Interviewer: A tyrosine on one of the target's helices meets loops from both antibody chains at once. The target is a ParA family protein, and the binder is an antibody Fv, numbered sequentially along each chain.

Target: MIISVINKKGGVGKTSFSFSIAKDLDLFLQSNDSSIIEQIYPNKAKISASPQLLDNCVFDFGGFVDRGILDIIKESDFVIVPCTTIYNSILRTIETILEIKKVNLNIIVLITDWTSENDKIYTLEMLESNFTDLDFYFFKRSKILENSMKTGASFKELTEESGLTRMSYAVFYKEYQRLLNTLKGN

Starting design: VH: QVQLVQSGAEVKKPGSSVKVSCKASGGTYFAFFIGWVRQAPGQGLEWVGSVFIFGGKANYARKFQGRVTITADKSSNIAYMELTSLRFEDTAVYYCARNEFNIDEEKATVHFEDLAVWGQGTTVTVSS VL: QSALTQPPSASGSPGQSVTISCTGTYNEDGDIDIVSWYQQHAGKVPKLMIFEDSNRPSGVPDRFSGSKSGNTASLTVSGLQAEDEADYYCSSLDISTLIVVFGGGTKLTVL

Folding the sequences together gives this model.
């Protein structure tokens, strides 16, 4: 199983989702971006300017899409594109999808960090006016992303830590489980 | 091609309100905003605010906050600007204007042309 | 909100080049982000001449060029023609808030 997580825009939650998906599906993790993944996911995470195509791996791609990135995306079973509701994030998401669709059509969009229903709907409509047949998942603003990277626990591990965390993260985790089920073919 | 058609000229007394409409017709359907710009006689262009047709999210210039309401009716593609507590200084031509997208699929780039299409303007005169 | 400063007037003879500056002044919202330029002939609606700092819409002659460095943007009109006599406005768009600020305008006279 090969999963790529990519957006030209920073600050959209790529690394947080990449880490949790990798850990919760027991996959390796490679990134071309600077982050703490080698510290929080030891022995299974690697940072490299030139990630190596490897089965059972999540790839966290930042920055401009080059030929090496496209070669890995071409072989991915799924390409995940996190997008916030900020207008510039939506524009960069459109550009990212335009590049990816040249080599892979299995594109999942995560509309992340939304706080108002109107901003969520507006973002969805901008993306759907430009693309057909995208799969969407919706993640309301949550501290789980920050807490995951801070503690080195995945979204699953944080949510299952206690009764309080199960309640606090319930809405977020329900959508995340739906995403994991899609990635596993369930 | 997109066209913007505004409501007709208005003469108002100080302290009253005015509501100007802007109807978008033609063009490919995109999420977009309608901006409102005014120009007093012999003066420059001044931003009033904007609204997204989808979702109805409005943004206002600080000078007009509290006196202006900008709304949109998605079903009719009409945006409205309402300015209250009118003063003599509010005498101006009020324009609506719209952004355009340009998508280059080969380069995978999106170009944003703000205020690419302008309405004909609506003259609002505030006099006693 | 930012303020944008333009010279109130500029002039040139036919065939010359004229540059109009647009300089941001900091306040709470201080940065020039996306710069556009508008041309307005007397009694007409404004027309977009430059978008995204330096790009020309379809139908705008290539003798109109835009640039931006730091907090200063410039519109250059080369090969001046009589029809270029108009008012020119810069604008700054904050892409995250979609707030627009206009400069005060520059009256370009072709001598």
């Amino acid at each position: 199983m090969i999963i790529s997580v990519i957006n030209k825009k920073g600050g959209v939650g790529k690394t947080s989702f990449s880490f949790s998906i990798a850990k919760d599906l027991d996959l390796f993790l490679q990134s071309n971006d600077s982050s703490i993944i080698e510290q929080i996911y030891p022995n299974k995470a690697k940072i490299s300017a030139s990630p190596q195509l490897l089965d059972n791996c999540v790839f966290d791609f930042g920055g401009f899409v080059d030929r090496g990135i496209l070669d890995i995306i071409k072989e991915s079973d799924f390409v995940i594109v996190p997008c916030t509701t900020i207008y510039n994030s939506i524009l960069r998401t459109i550009e990212t999808i335009l590049e990816i669709k040249k080599v892979n059509l299995n594109i999942i969009v995560l509309i992340t960090d939304w706080t108002s229903e109107n901003d969520k709907i507006y973002t969805l409509e901008m993306l759907e006016s430009n693309f057909t047949d995208l799969d969407f998942y919706f993640f309301k603003r949550s501290k789980i992303l920050e807490n995951s990277m801070k503690t080195g626990a995945s979204f699953k591990e944080l949510t299952e830590e206690s009764g309080l965390t199960r309640m606090s993260y319930a809405v977020f985790y329900k959508e995340y489980q739906r995403l994991l089920n899609t990635l596993k073919g369930n | 091609q997109v066209q913007l058609v505004q409501s007709g000229a208005e003469v108002k007394k100080p302290g009253s309100s005015v509501k100007v409409s802007c109807k978008a017709s033609g063009g490919t359907y995109f999420a977009f905003f309608i901006g409102w710009v005014r120009q007093a006689p012999g003066q420059g262009l001044e931003w009033v605010g904007s609204v997204f047709i989808f979702g109805g999210k409005a943004n206002y210039a600080r000078k007009f906050q509290g006196r202006v309401t900008i709304t949109a009716d998605k079903s009719s593609n009409i945006a409205y600007m309402e300015l209250t507590s009118l003063r003599f200084e509010d005498t101006a031509v009020y324009y609506c204007a719209r952004n355009e997208f340009n998508i280059d699929e080969e380069k995978a780039t999106v170009h944003f042309e703000d205020l690419a299409v302008w309405g004909q303007g609506t003259t609002v005169t505030v006099s006693s | 909100q930012s303020a944008l400063t333009q010279p109130p007037s500029a002039s040139g003879s036919p065939g010359q080049s004229v540059t109009i500056s647009c300089t941001g002044t900091y306040n709470e919202d201080g940065d020039i982000d996306i710069v556009s330029w508008y041309q307005q002939h007397a009694g007409k609606v404004p027309k977009l001449m430059i978008f995204e700092d330096s790009n020309r819409p379809s139908g705008v002659p290539d003798r109109f060029s835009g640039s931006k460095s730091g907090n200063t943007a410039s519109l250059t009109v080369s090969g001046l023609q009589a029809e270029d006599e108009a008012d020119y406005y810069c604008s700054s768009l904050d892409i995250s808030t979609l707030i627009v600020v206009f400069g005060g305008g520059t009256k370009l006279t072709v001598l």

What surrounds that tyrosine?

Designer: It is target Y87, ringed by heavy F52, F101 and F112 and light I95 and L98. Heavy CDR-H3 runs along the target helix from L91 to K102, while CDR-H2 faces D119, Y122 and E125. Every structure and outcome here comes from computation, not from an experiment.

Interviewer: Take light S96→N + L98→R, in CDR-L3. S96 grazes target I86, and L98 rests against Y87.

Designer: Predicted binding is essentially unchanged, so the starting design remains the parent. N96 leans on I86 and hydrogen-bonds to the backbone of target N88, while R98 finds no lasting partner. A gain and a loss may cancel.

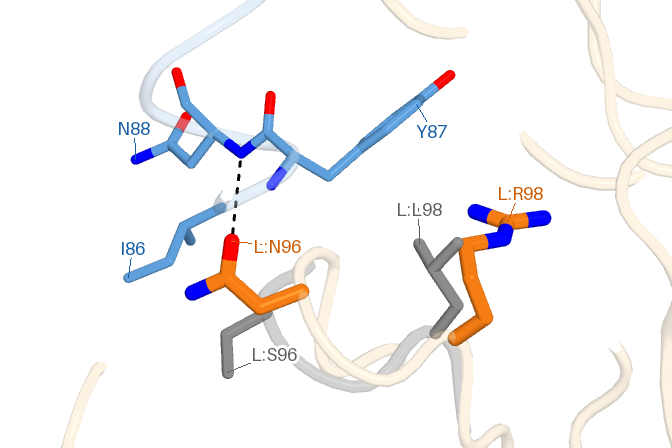
Light S96→N + L98→R beside target I86, Y87 and N88, with old side chains gray, new ones orange and target residues blue. These views use one predicted model apiece and draw its polar contacts as dashes; the text goes by what most predictions agree on, which may be fewer bonds.

Interviewer: Heavy E105, in CDR-H3, touches target L98 and forms a salt bridge with K101. What about E105→Q?

Designer: It is predicted to diminish binding and is dropped. The complex has no reliable placement, so new contacts can't be read. Losing the charge opposite K101 is a possible cause, though that need not make an acid essential here.

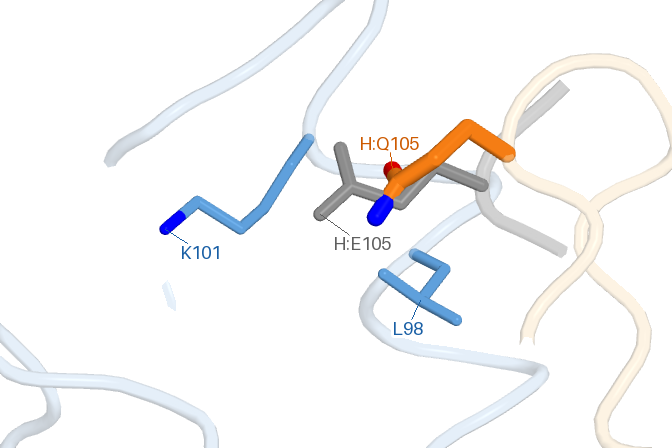
Heavy E105→Q with target L98 and K101.

Interviewer: And heavy V110→L + light I95→F? V110 sits against target I94 and E95, its backbone hydrogen-bonded to E95. Light I95 touches Y87, N88 and L91.

Designer: This design is predicted to bind far worse, again without a trustworthy pose. Both mutations add bulk at close contacts, which suggests crowding, but the pair can't show which is responsible. The parent stays.

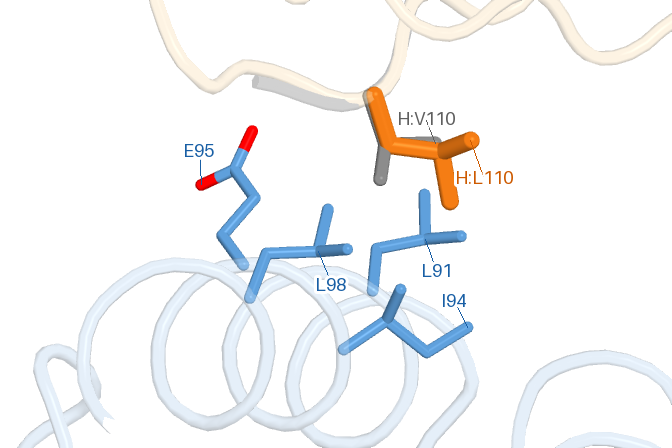
Heavy V110→L laid onto the earlier design's pose, with target L91, I94, E95 and L98.

Interviewer: What does light S96→H do, where serine only brushes target I86?

Designer: It is expected to reduce affinity and isn't kept. Histidine makes the same faint contact, so the contacts don't explain the loss.

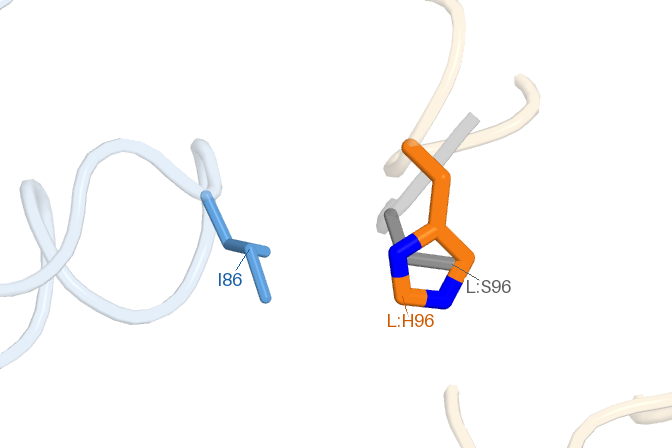
Light S96→H next to target I86.

Interviewer: How about light I95→L, at the contact with target Y87, N88 and L91?

Designer: That is predicted to improve binding, and it becomes the parent. Leucine keeps Y87 and N88, lets go of L91, and forms a backbone-to-backbone hydrogen bond with N88. Moving the branch point away from the main chain may let the loop settle closer. The gain comes even though heavy A31 loses target M126 and heavy K74 loses its salt bridge to E125.

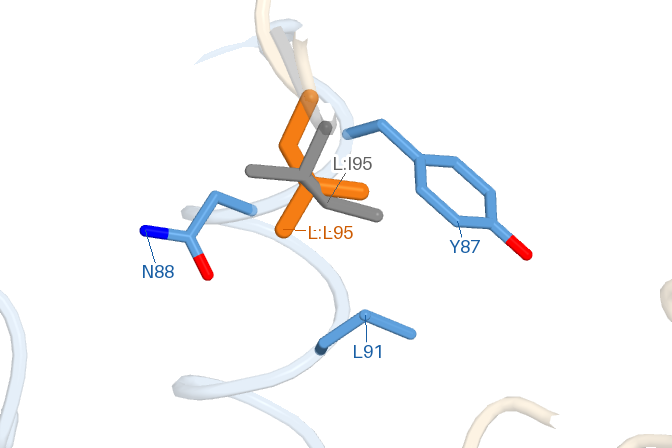
Light I95→L with target Y87, N88 and L91.

Interviewer: Then heavy K107→Q + light L95→I. K107, in CDR-H3, has no consistent target contact, and L95 has that backbone bond.

Designer: The pair is predicted to impair binding, so leucine stays. Q107 has no partner either. Isoleucine regains L91 and the heavy K74 salt bridge returns, but the N88 backbone bond disappears. Undoing the previous mutation could account for the loss.

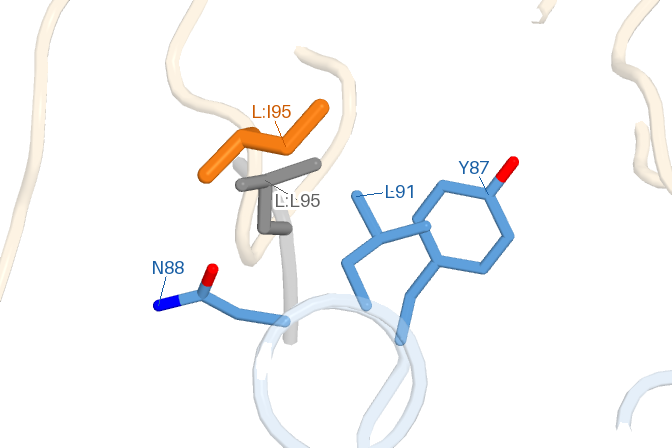
Light L95→I with target Y87, N88 and L91.

Interviewer: What about heavy V110→L alone, where valine lies against target I94 and E95?

Designer: It is predicted to diminish binding sharply and is discarded. Leucine keeps those contacts and the E95 backbone bond, and reaches L91 too. I infer that the longer side chain fits this part of the helix poorly, even though it touches more of it.

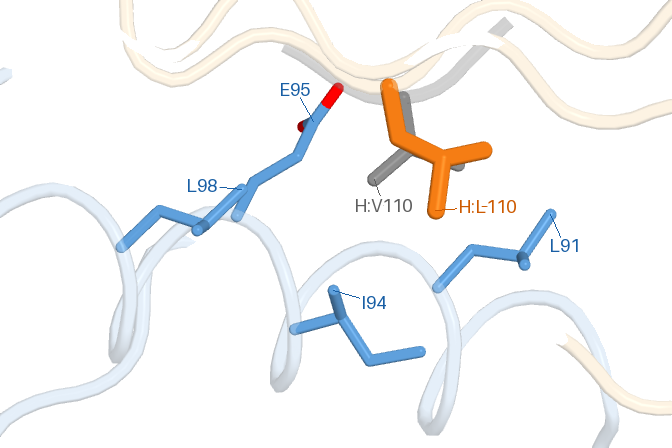
Heavy V110→L with target L91, I94, E95 and L98.

Interviewer: Next is heavy F54→T + E105→P. In the parent, F54 of CDR-H2 covers target E125 and S129, while E105 only skims L98, K101 and K102.

Designer: Binding is predicted to stay about level, and the parent is retained. Threonine keeps E125, and proline skims L98 and K102. Neither the ring nor the charge appears indispensable in this combination, so charge alone may not explain the glutamine result.

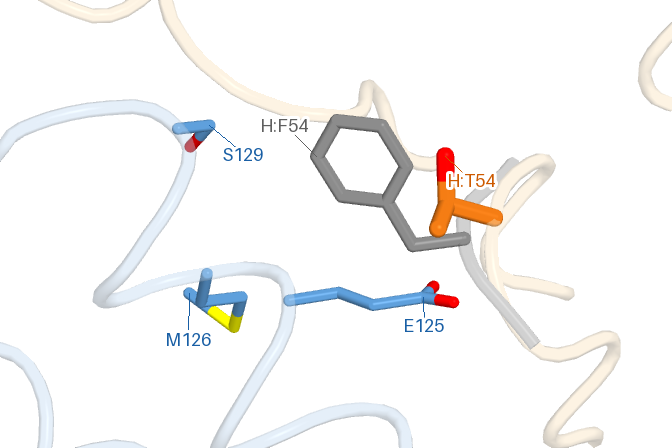
Heavy F54→T with target E125, M126 and S129.

Interviewer: And heavy E100→G + light L95→I? E100, in CDR-H3, has no stable contact with the target, while L95 holds Y87 and N88.

Designer: Affinity is expected to fall steeply, so neither is kept. Glycine makes no lasting contact, and isoleucine retains only Y87, although heavy K74 pairs with E125 again. Beyond the cost of losing leucine, glycine might loosen the long heavy loop, but it is never tried alone.

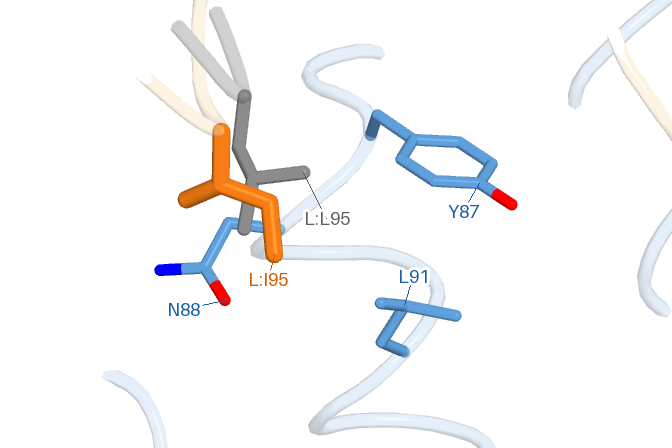
Light L95→I with target Y87, N88 and L91.

Interviewer: Consider heavy G55→P + light S96→D. The backbone of G55, in CDR-H2, hydrogen-bonds to target E125, and S96 still just grazes I86.

Designer: Together they are predicted to boost binding and form the new parent. Proline gives up that bond and rests against target N118 and Y122, as heavy F54 shifts from E125 to I121. Aspartate forms a salt bridge with target K9 and a hydrogen bond with N88. A short acid seems well suited to that lysine, but the credit can't be divided between the mutations.

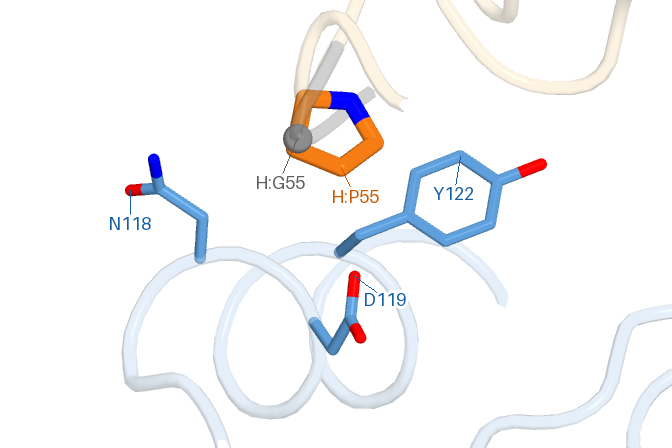
Heavy G55→P, with the old binder laid onto the new pose, beside target N118, D119 and Y122.

Interviewer: What follows from heavy P55→N + F101→I? Proline touches target N118 and Y122, and F101, in CDR-H3, now hardly reaches Y87.

Designer: This design is predicted to bind better and takes over as parent. Asparagine keeps Y122, while isoleucine lightly touches Y87 and L91. Heavy F54 returns from I121 to E125, and light D96 settles against I86. The smaller side chain at heavy 101 may let its neighbors seat better, though the contacts give no clear explanation.

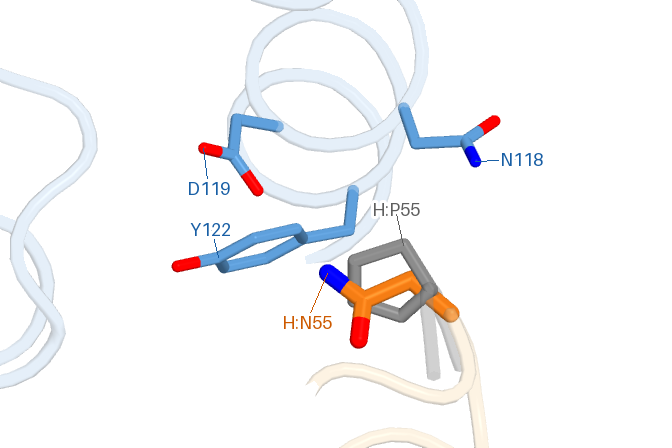
Heavy P55→N with target N118, D119 and Y122.

Interviewer: Now heavy I103→V + V110→A. I103, in CDR-H3, brushes target I94, L98 and N130. V110 by now nestles against L91, I94 and E95, with backbone bonds to R92 and E95.

Designer: The pair is expected to reduce affinity and is set aside. V103 contacts I94. Alanine keeps both backbone bonds, but its side chain reaches only E95. Light D96 loses K9 and light L98 loses Y87, despite new heavy-chain contacts with Y87 and I121. Lost hydrophobic contact on the helix is a plausible cause.

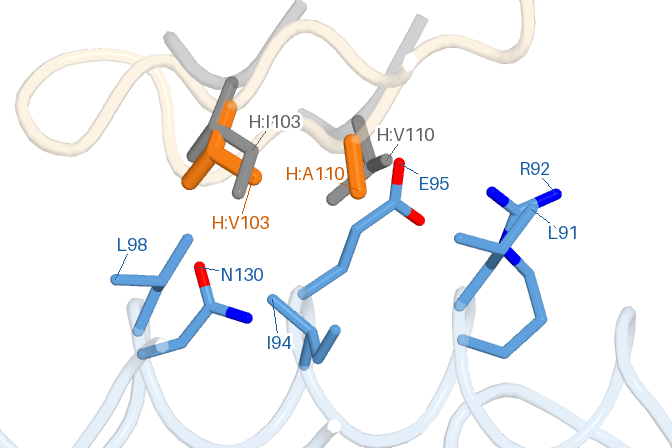
Heavy I103→V + V110→A with target L91, R92, I94, E95, L98 and N130.

Interviewer: What if heavy N55, which touches target Y122, goes back with N55→P?

Designer: No real change in binding is predicted, and asparagine stays. Proline touches both N118 and Y122 again. Since the two residues perform alike here, the earlier paired gain probably comes from heavy F101→I.

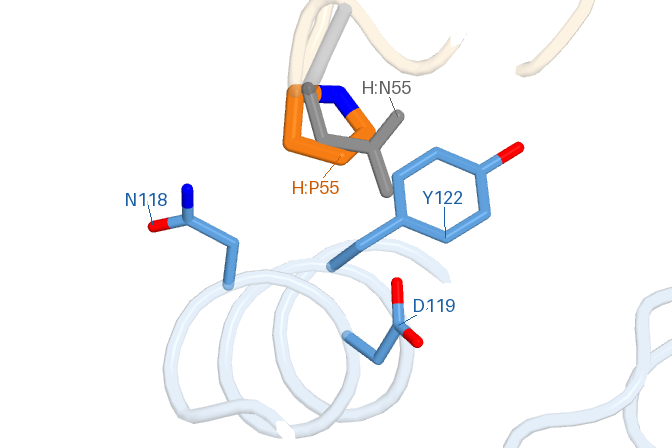
Heavy N55→P with target N118, D119 and Y122.

Interviewer: And heavy A31→L + light L95→T? In this parent, A31 of CDR-H1 touches target M126 and bonds through its backbone to Y87. L95 lies against N88.

Designer: They are predicted to impair binding and aren't carried forward. Leucine keeps M126 but loses the Y87 bond, while heavy N99 gains one. Threonine still touches N88, but light D96 no longer hydrogen-bonds to it. Either extra bulk at heavy 31 or a beta-branched residue at light 95 could be responsible.

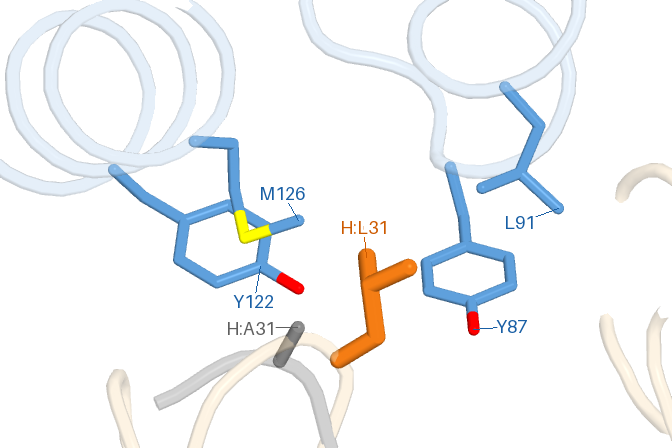
Heavy A31→L with target Y87, L91, Y122 and M126.

Interviewer: How does heavy V110→A fare by itself, replacing the valine against target L91, I94 and E95?

Designer: It is predicted to bind worse, so valine stays. Alanine keeps only E95, and light D96 again loses its salt bridge to K9. New contacts from heavy F54, N99 and F112 don't compensate. Alanine seems to underfill a space that leucine overfills.

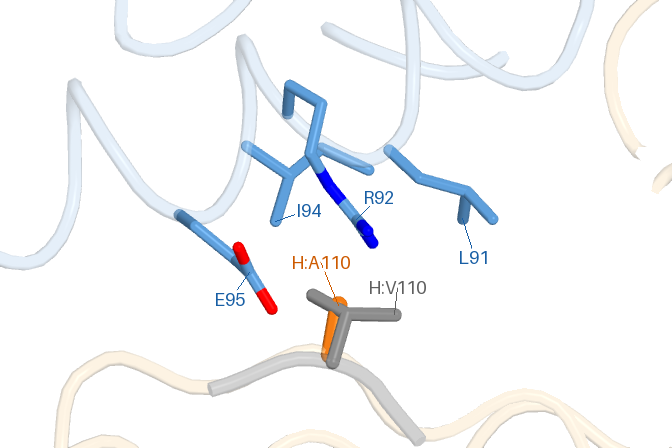
Heavy V110→A with target L91, R92, I94 and E95.

Interviewer: What about heavy A31→N + A108→I? A31 has its contacts with target Y87 and M126, and A108, in CDR-H3, sits against L98 and E99.

Designer: This design is predicted to bind much worse and is not kept. Asparagine retains the Y87 bond but loses M126. Isoleucine extends to target K102, and heavy E106 loses its backbone bond to that lysine. The added bulk may push the loop off the helix, though the two mutations aren't separated.

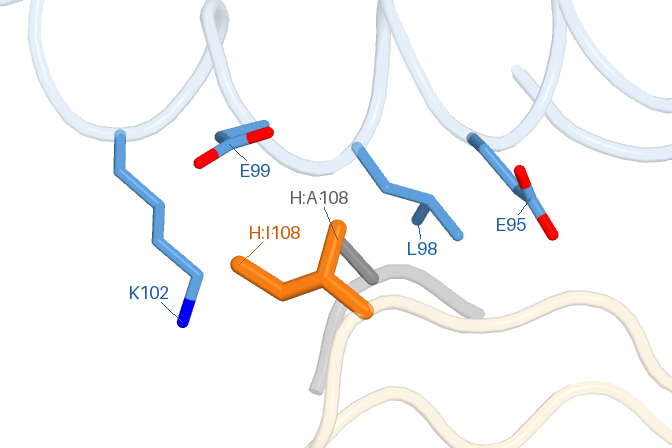
Heavy A108→I with target E95, L98, E99 and K102.

Interviewer: Which design comes out best overall?

Designer: The one carrying heavy G55→N + F101→I and light I95→L + S96→D. It is predicted to bind far better than the start, and its modelled interface is confident.

Final design: VH: QVQLVQSGAEVKKPGSSVKVSCKASGGTYFAFFIGWVRQAPGQGLEWVGSVFIFNGKANYARKFQGRVTITADKSSNIAYMELTSLRFEDTAVYYCARNEINIDEEKATVHFEDLAVWGQGTTVTVSS VL: QSALTQPPSASGSPGQSVTISCTGTYNEDGDIDIVSWYQQHAGKVPKLMIFEDSNRPSGVPDRFSGSKSGNTASLTVSGLQAEDEADYYCSSLDLDTLIVVFGGGTKLTVL

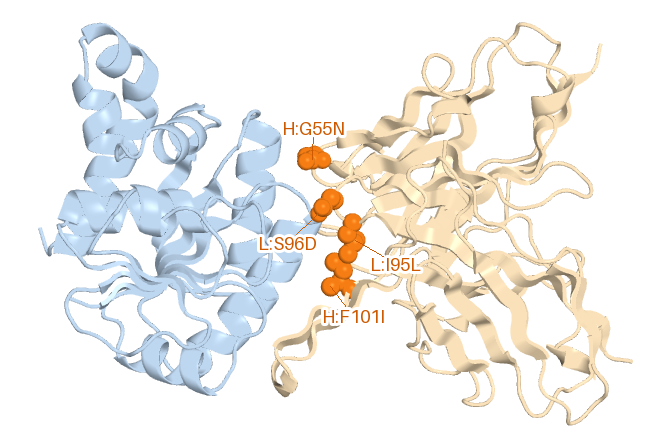
The whole final complex, with the target pale blue, the binder pale orange and the side chains that differ from the start as orange spheres.

Interviewer: So what does this target want from a binder?

Designer: The predictions favor a close fit over added bulk. Along the target helix from L91 to K102, they favor valine at heavy 110, with its backbone bonded to R92 and E95, and tentatively alanine at heavy 108. Around target Y87, heavy F112 and light L98 supply hydrophobic contact, with isoleucine probably preferable to phenylalanine at heavy 101. Near target N88 and K9, they favor leucine at light 95 and, with less certainty, aspartate at light 96. Heavy F52 and F54 cover target Y122, heavy K57 pairs with D119, and heavy 55 accepts asparagine or proline.

They disfavor leucine or alanine at heavy 110, glutamine at heavy 105, isoleucine at light 95 and histidine at light 96. Enlarging heavy 31 or 108 and putting glycine at heavy 100 also look risky, though that evidence comes only from paired mutations.